What a CutA surface asks of an antibody

Let's start with the target: CutA, a divalent-cation tolerance protein from the bacterium Insolitispirillum peregrinum. What we show may be one domain of it.

Target sequence: MSRQTETDVQILYCTAADQQQALAIGQSLVDARLAACVNILGPMTSIYRWEDKTETSVEVAFIVKTTTECVDLAISLIKNMHSYELPCIVTVPVSGGCGDFLSWIRQSVAR

Our binder is an antibody Fv, a heavy and a light variable domain. Residues are numbered sequentially along each chain.

Starting design, heavy chain and light chain: VH: QVQLQESGPGLVKPSETLSLTCTVSGGLTKGLTYSWIRQPPGKGLEWIGYIYVIGVAIYNPSLRSRVTISVDTSKNQFSLKLSSVTAADTAVYYCARDGTVYTPSNPREIIWGQGTMVTVSS VL: DIQMTQSPSSLSASVGDRVTITCQASQDIYMYLNWYQQKPGKAPKLLIYDASKLQTGVPSRFSGSGSGTDFTFTISSLQPEDIATYYCQQYGSLPPTFGLGTKVDIK

Structure prediction before any mutation:
Amino acid sequence: MSRQTETDVQILYCTAADQQQALAIGQSLVDARLAACVNILGPMTSIYRWEDKTETSVEVAFIVKTTTECVDLAISLIKNMHSYELPCIVTVPVSGGCGDFLSWIRQSVAR
Amino acid sequence: QVQLQESGPGLVKPSETLSLTCTVSGGLTKGLTYSWIRQPPGKGLEWIGYIYVIGVAIYNPSLRSRVTISVDTSKNQFSLKLSSVTAADTAVYYCARDGTVYTPSNPREIIWGQGTMVTVSS
Amino acid sequence: DIQMTQSPSSLSASVGDRVTITCQASQDIYMYLNWYQQKPGKAPKLLIYDASKLQTGVPSRFSGSGSGTDFTFTISSLQPEDIATYYCQQYGSLPPTFGLGTKVDIK
Repeated sequence: MSRQTETDVQILYCTAADQQQALAIGQSLVDARLAACVNILGPMTSIYRWEDKTETSVEVAFIVKTTTECVDLAISLIKNMHSYELPCIVTVPVSGGCGDFLSWIRQSVAR
Repeated sequence: QVQLQESGPGLVKPSETLSLTCTVSGGLTKGLTYSWIRQPPGKGLEWIGYIYVIGVAIYNPSLRSRVTISVDTSKNQFSLKLSSVTAADTAVYYCARDGTVYTPSNPREIIWGQGTMVTVSS
Repeated sequence: DIQMTQSPSSLSASVGDRVTITCQASQDIYMYLNWYQQKPGKAPKLLIYDASKLQTGVPSRFSGSGSGTDFTFTISSLQPEDIATYYCQQYGSLPPTFGLGTKVDIK
């Protein structure tokens, strides 16, 4: 019997301009029950091309743990609190994990 | 050019509610924070709270029980209500817009209003 | 709340002097620190953000350094127009908090 390639749990990988933006977004997602938790990883170096130049900047990465049902509303909230023209908000499907932890995620978000 | 202007009564009686409005020329921008900051005469600055255009507000825990910040996108305004005021609430009140727009390489933009004096007196 | 300890509370210096102001955060705030200049009767003006980045239009005699908990603001050569009160402000944690200020005078 083959395993499902993904569960109904999703991770959003996101970036913010600074720690304050990541904290505000994370608090709002959890308070709205659009995320079970948000992990804020602190400042990191971003390297990217912009207008024909390779640029280096400092951003803050954060990870949102939620369900497939909540993803669209979570993305909408993040976009509306984000100041970038092209914010990094990408989904990563969760293929499995600790069953109790996955259940906790499902119970922590709106249904 | 974006400009912020505070407005509201300059005199408020003790126990009443202080109410101020900030008008933002050029409109409210999503993803930026719209803040209230105060400064008692001859003293330092205290952050009161800020709000996002979508209505999400974050407050200084020391003032949270008495403060409400709201936004009116149709009027390009955000406002402060501070209830149950005392003489300790006498200060210059500033509004400000804060954040980095468009890309992470853009400089931070912080734009302050000129401030408005609010005196709490019998 | 993160307490910002700013030193000194006041200073007097001559035109051309190097002036140094420090801020210490009670917890790690990475580099998320602003330096403001405030002249009497005016709103604060942002000089330095992210601890060390000079805001557009600010003279190069102003500089900032530090990360973590210890931060320094420097005026390399004090000018008469630099008479003001200077504030640090952290935004590495909620709520954002300010130092108590440093009043700079010319003697």

Every structure and outcome here is computed, not measured; a prediction model expects these effects, and real binding may not follow them.

Here is how the starting design sits. The second heavy loop lays Tyr50, Tyr52, Ile54 and Val56 over target Gln20, Ala24, Asn80 and Met81. The third heavy loop runs beside target Ser83 to Glu85, where Tyr102 pairs backbone to backbone, and reaches Trp50 and Glu55. Heavy Arg108 forms a salt bridge with target Asp18. The light chain covers target Pro43 and Val58 with Tyr30 and Met31, Asp18 and Gln19 with Tyr32, and Leu23 with Leu94. This design is our first incumbent.

The first round pairs heavy G31P with light Y30R. Heavy Gly31 only grazes the target around Asn80 to Ser83, while light Tyr30 rests on target Pro43. G31P with Y30R, and binding to the target: the predicted direction is downward, by a large margin. The incumbent stays. Neither new side chain is placed with confidence, so the contacts can't tell us which substitution does the harm.

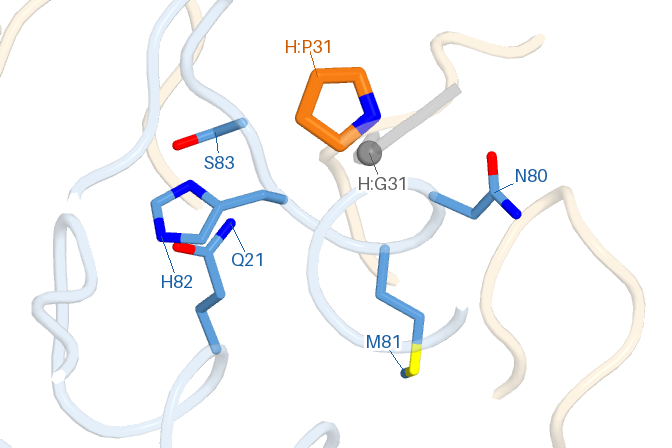
Close-up of heavy G31P, with the old side chain gray, the new one orange, and target Gln21, Asn80, Met81, His82 and Ser83 blue. In every panel, a dashed line is a polar contact in that particular model; a bond that most other predictions lack is treated as absent in the text.

Next comes light G92Y. Glycine has no side chain, and here it lightly meets target Gln19 and Leu23. Put simply, G92Y is predicted to make this binder stick to the target about as before, and the incumbent stays. The new tyrosine does lie against Gln19, but perhaps that surface contact adds too little to matter.

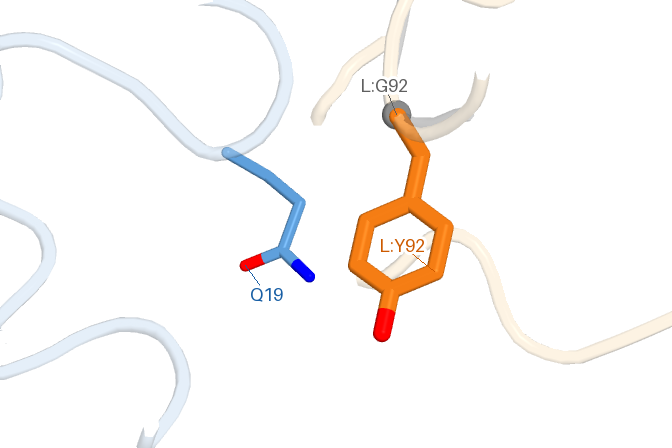
Close-up of light G92Y beside target Gln19.

Now heavy T103W. Thr103 is a small residue in the third heavy loop, resting against target Trp50. The T103W variant is thought to leave this binder far less able to bind the target, so the incumbent stays. The model finds no trustworthy position for the tryptophan. Our inference is that so bulky an uncharged ring suits this spot poorly.

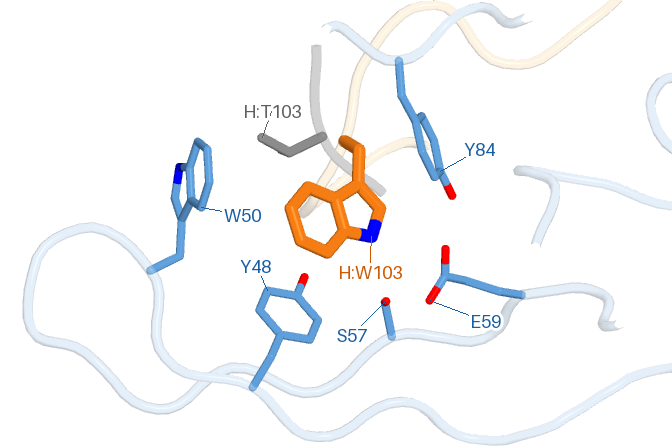
Close-up of heavy T103W, with target Tyr48, Trp50, Ser57, Glu59 and Tyr84 drawn.

The next round tries light L94I, a swap between two greasy side chains of equal size. Leu94 sits on target Leu23. L94I and binding to the target: the predicted direction is neither up nor down, and the incumbent stays. Isoleucine covers the same leucine, which plausibly explains the tie.

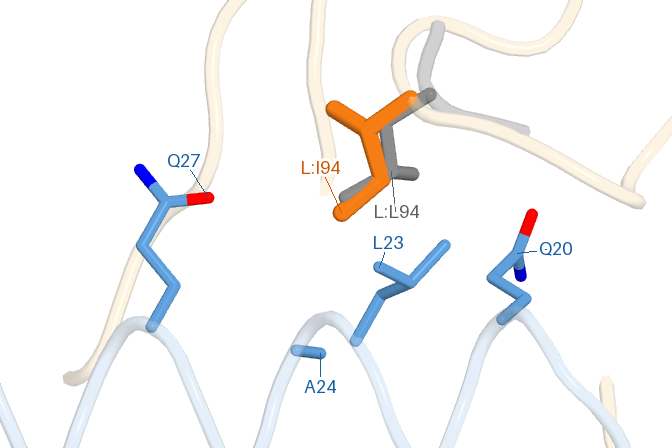
Close-up of light L94I, with target Gln20, Leu23, Ala24 and Gln27 drawn.

We return to heavy Gly31, this time with G31F alone. Remember that the glycine just skims the target between Gln21 and Ser83. Put simply, G31F is predicted to make this binder stick to the target much less tightly. The incumbent stays. The phenylalanine has no reliable placement, and a likely reason is that a large ring crowds a spot where glycine fits.

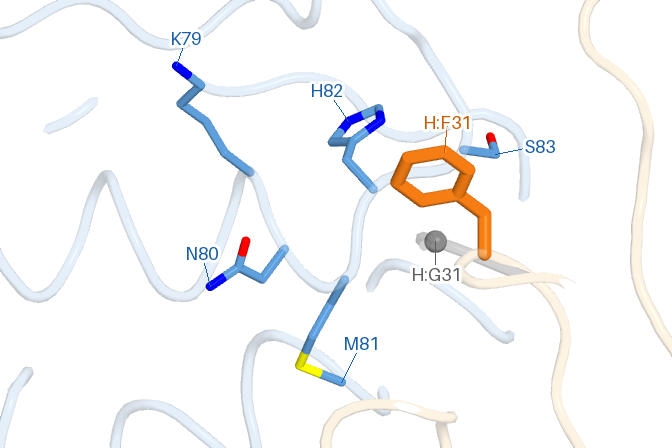
Close-up of heavy G31F, with target Lys79, Asn80, Met81, His82 and Ser83 drawn.

This round joins heavy Y52D to light Y30R. Heavy Tyr52 lies over target Ala24 and Met81; light Tyr30 covers Pro43. The double variant is thought to leave this binder far less able to bind the target, and the incumbent stays. Neither new residue is confidently placed. Putting charge where aromatic rings met nonpolar side chains may be costly, but the pair doesn't say which change matters more.

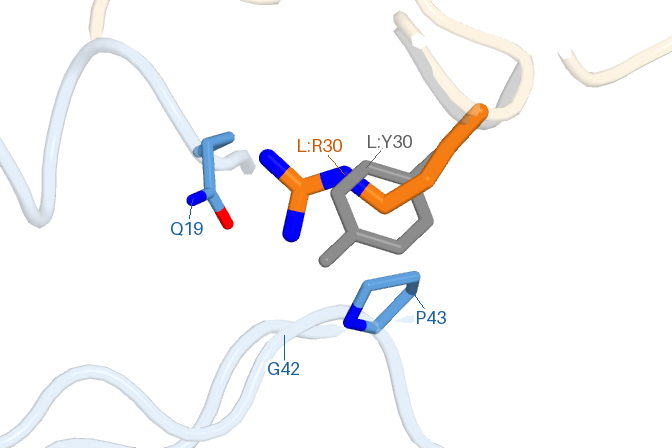
Close-up of light Y30R, laid onto the earlier design's pose, with target Gln19, Gly42 and Pro43 drawn.

Back to heavy position 103, now with T103R. The threonine still touches only target Trp50. T103R and binding to the target: the predicted direction is upward, a plain gain, and this variant becomes the incumbent. Arg103 keeps the contact with Trp50 and adds a salt bridge with target Glu55. Opposite charges probably help here. Nearby, heavy Tyr102 now meets Trp50, and the backbone of heavy Ser105 hydrogen-bonds to target Tyr48.

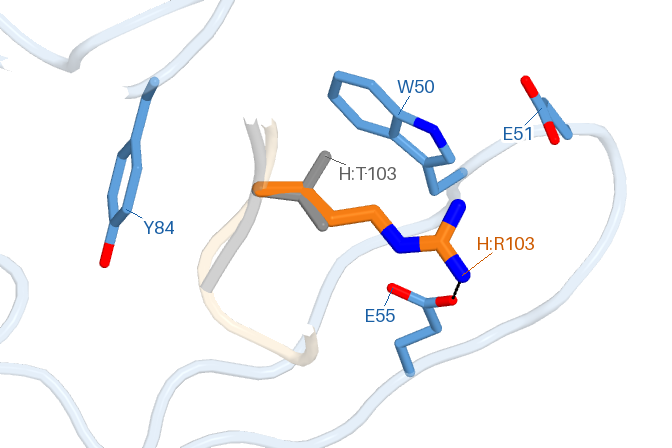
Close-up of heavy T103R, with target Trp50, Glu51, Glu55 and Tyr84 drawn.

On that new incumbent, we combine heavy L32S with light Y32F. Heavy Leu32 grazes target Ser83, and light Tyr32 rests on Asp18 and Gln19. Put simply, the pair is predicted to make this binder stick to the target more tightly, again a plain gain, and it becomes the incumbent. Light Phe32 now also reaches Pro43 and Val60, while heavy Ser32 has no steady contact. The less polar ring may suit those nonpolar neighbors, though the round doesn't separate the two substitutions. Around them, heavy Gly31 gains a backbone pairing with Asn80, and heavy Lys30 loses its hydrogen bond to the backbone of Lys79.

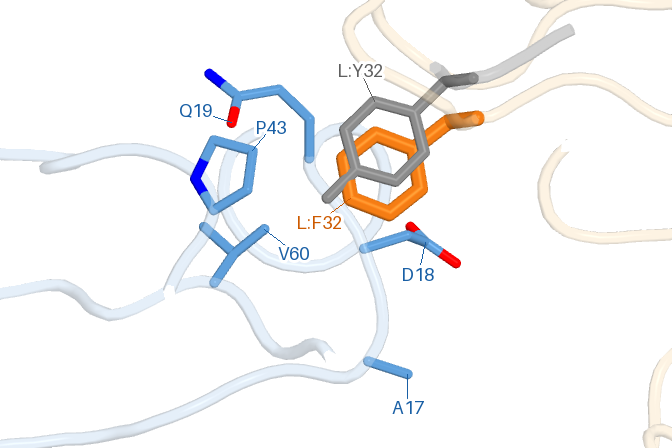
Close-up of light Y32F, with target Ala17, Asp18, Gln19, Pro43 and Val60 drawn.

The next pair is heavy Y102W with light S93V. Tyr102 touches target Trp50, Glu85 and Leu86; Ser93 lightly brushes Gln20 and Leu23. The double variant is thought to leave this binder less able to bind the target, and the incumbent stays. Trp102 keeps only Glu85, and Val93 still just brushes Leu23. A larger ring may fit less well between those neighbors, but the valine could share the blame.

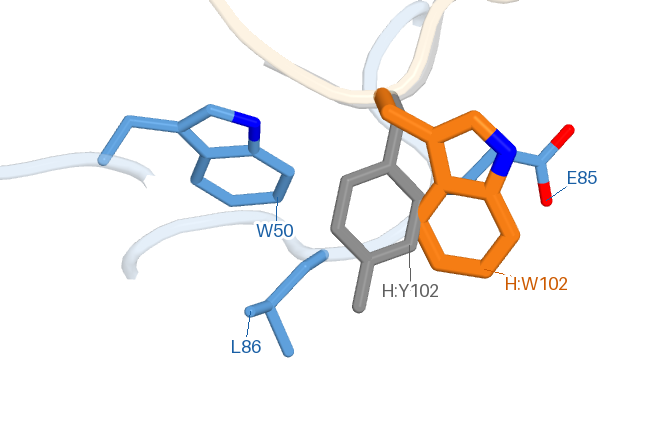
Close-up of heavy Y102W, with target Trp50, Glu85 and Leu86 drawn.

Now heavy V101E with light Y30V. Heavy Val101 pairs through its backbone with target Ser83 and Glu85 and lies against Tyr84. Light Tyr30 covers Gln19 and Pro43. V101E with Y30V, and binding to the target: the predicted direction is sharply downward. The incumbent stays. Glu101 loses the backbone pairing and only skims Ser83 and Tyr84, while Val30 keeps Pro43 alone. A negative charge close to target Glu85 is a plausible problem, though not one this pair isolates.

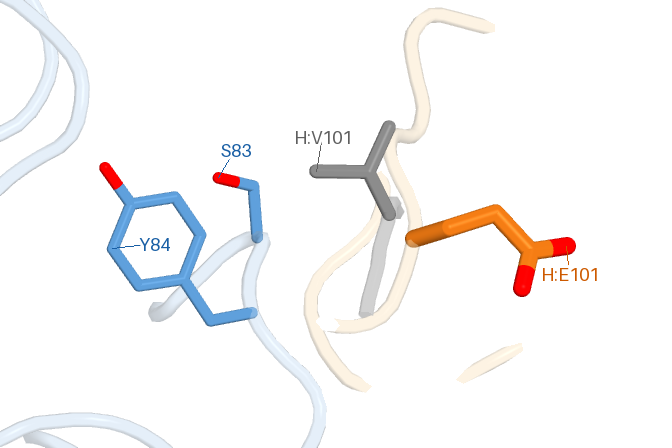
Close-up of heavy V101E, with target Ser83 and Tyr84 drawn.

We move one residue along, to heavy T100R, together with light D50Q. Thr100 touches target Ser83 and hydrogen-bonds to Glu85; light Asp50 has no steady contact. Put simply, the pair is predicted to make this binder stick to the target more tightly, a plain gain, and it becomes the incumbent. The Arg100 side chain hydrogen-bonds to the backbone of Lys79 and His82 and lies along Ser83, Tyr84 and Glu85. Light Gln50 now meets Val58. Arginine's length and charge probably help it reach this much surface, but the glutamine may contribute too.

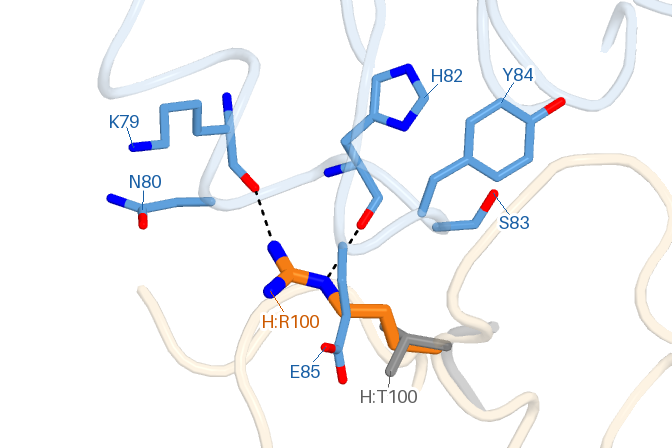
Close-up of heavy T100R, with target Lys79, Asn80, His82, Ser83, Tyr84 and Glu85 drawn.

Heavy Gly31 comes up again, as G31N, with light Y91Q. The glycine now pairs backbone to backbone with target Asn80. Light Tyr91 sits on Asp18 and Gln20 and pairs with Gln20 through its backbone. The double variant is thought to leave this binder far less able to bind the target, so the incumbent stays. The Asn31 side chain hydrogen-bonds to the backbone of Lys79 and His82, and Arg100 loses its own bonds there. Perhaps one polar side chain displaces the other. Gln91 also loses its backbone pairing, so the blame stays shared.

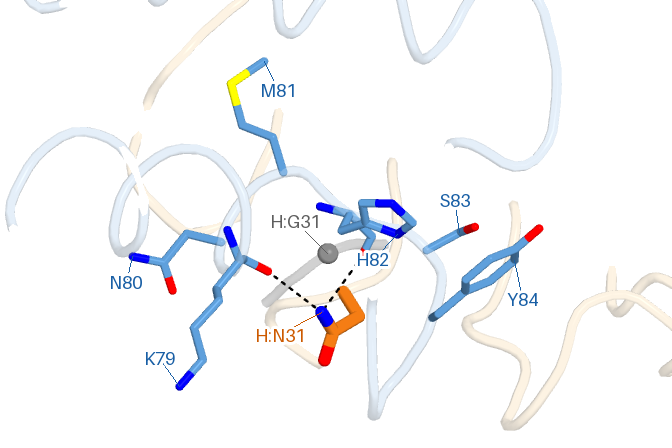
Close-up of heavy G31N, with target Lys79, Asn80, Met81, His82, Ser83 and Tyr84 drawn.

This round pairs heavy I58L with light Y30W. Ile58 rests on target Ala24, and Tyr30 on Gln19 and Pro43. I58L with Y30W, and binding to the target: no predicted change in direction. The incumbent stays. Both new side chains keep the old contacts, as we might expect when greasy replaces greasy and ring replaces ring.

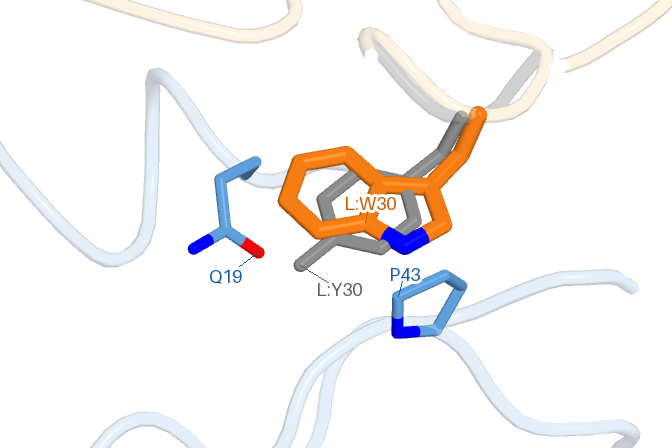
Close-up of light Y30W from the paired round, with target Gln19 and Pro43 drawn.

Light Y30W now stands alone, on the same incumbent, with Tyr30 still against Gln19 and Pro43. Put simply, Y30W is predicted to make this binder stick to the target just as before, and the incumbent stays. Trp30 meets the same two residues, so either aromatic ring seems to serve.

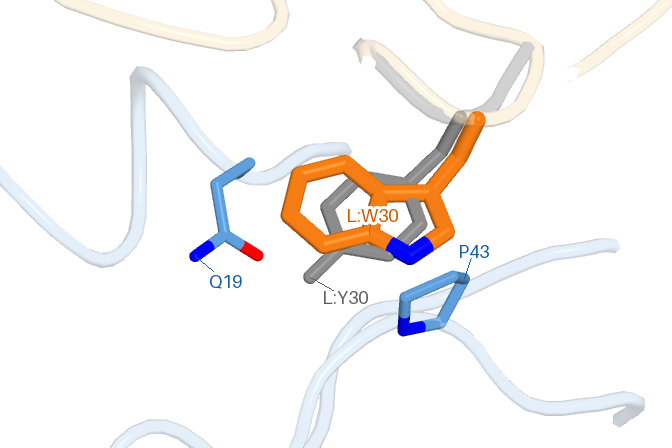
Close-up of light Y30W on its own, with target Gln19 and Pro43 drawn.

Next is light L94H. Leu94 now lies on target Gln20 and Leu23. The L94H variant is thought to leave this binder just as able to bind the target, and the incumbent stays. The His94 side chain adds a hydrogen bond to the backbone of Gln20 and touches Ala24, while heavy Ile58 and light Pro96 each lose a contact. Those changes may roughly cancel.

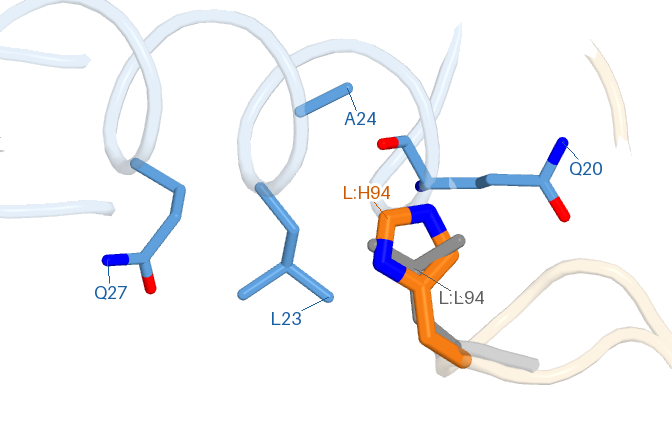
Close-up of light L94H, with target Gln20, Leu23, Ala24 and Gln27 drawn.

Then heavy Y102F, which removes only a hydroxyl. Tyr102 touches Trp50, Glu85 and Leu86, and pairs through its backbone with the last two. Y102F and binding to the target: the predicted direction is level, and the incumbent stays. Phe102 keeps Trp50, Glu85 and both backbone pairings, so the hydroxyl seems to matter little.

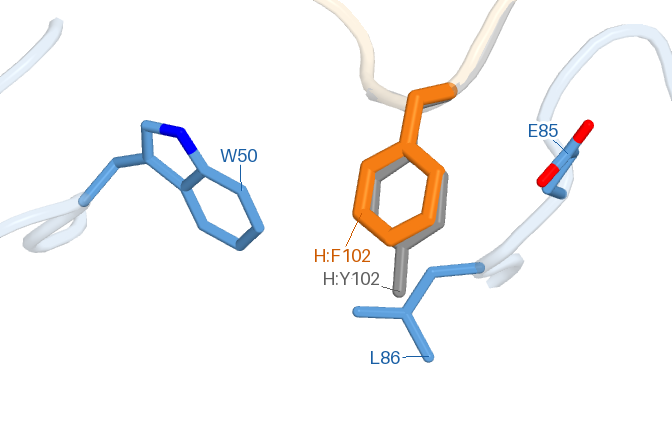
Close-up of heavy Y102F, with target Trp50, Glu85 and Leu86 drawn.

That was the last round. The overall best is the incumbent set by heavy T100R with light D50Q, which also carries heavy T103R and L32S and light Y32F. It is predicted to bind far better than the starting design.

Final design, heavy chain and light chain: VH: QVQLQESGPGLVKPSETLSLTCTVSGGLTKGSTYSWIRQPPGKGLEWIGYIYVIGVAIYNPSLRSRVTISVDTSKNQFSLKLSSVTAADTAVYYCARDGRVYRPSNPREIIWGQGTMVTVSS VL: DIQMTQSPSSLSASVGDRVTITCQASQDIYMFLNWYQQKPGKAPKLLIYQASKLQTGVPSRFSGSGSGTDFTFTISSLQPEDIATYYCQQYGSLPPTFGLGTKVDIK

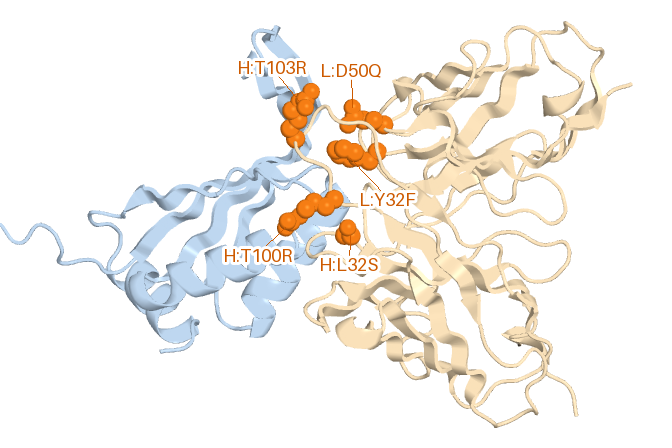
The whole final complex, target pale blue and binder pale orange, with the side chains that differ from the start as orange spheres.

So what does this target want? The predictions favor arginine at heavy 103, where it meets Trp50 and Glu55; tryptophan there fares far worse. They also favor arginine at heavy 100, along Lys79 to Glu85, though that gain arrives with light D50Q. Keep glycine at heavy 31: phenylalanine alone is heavily penalized, and proline and asparagine fail in company. At heavy 102, tyrosine or phenylalanine serves, while tryptophan looks doubtful.

On the light chain, an aromatic ring suits position 30, over Gln19 and Pro43. Arginine and valine appear there only in losing pairs. Phenylalanine at 32 is favored with less certainty, since it came with heavy L32S. Position 94 tolerates leucine, isoleucine or histidine. Be wary of acids at heavy 52 and 101, and of losing light Tyr91, though each of those warnings rests on a paired round.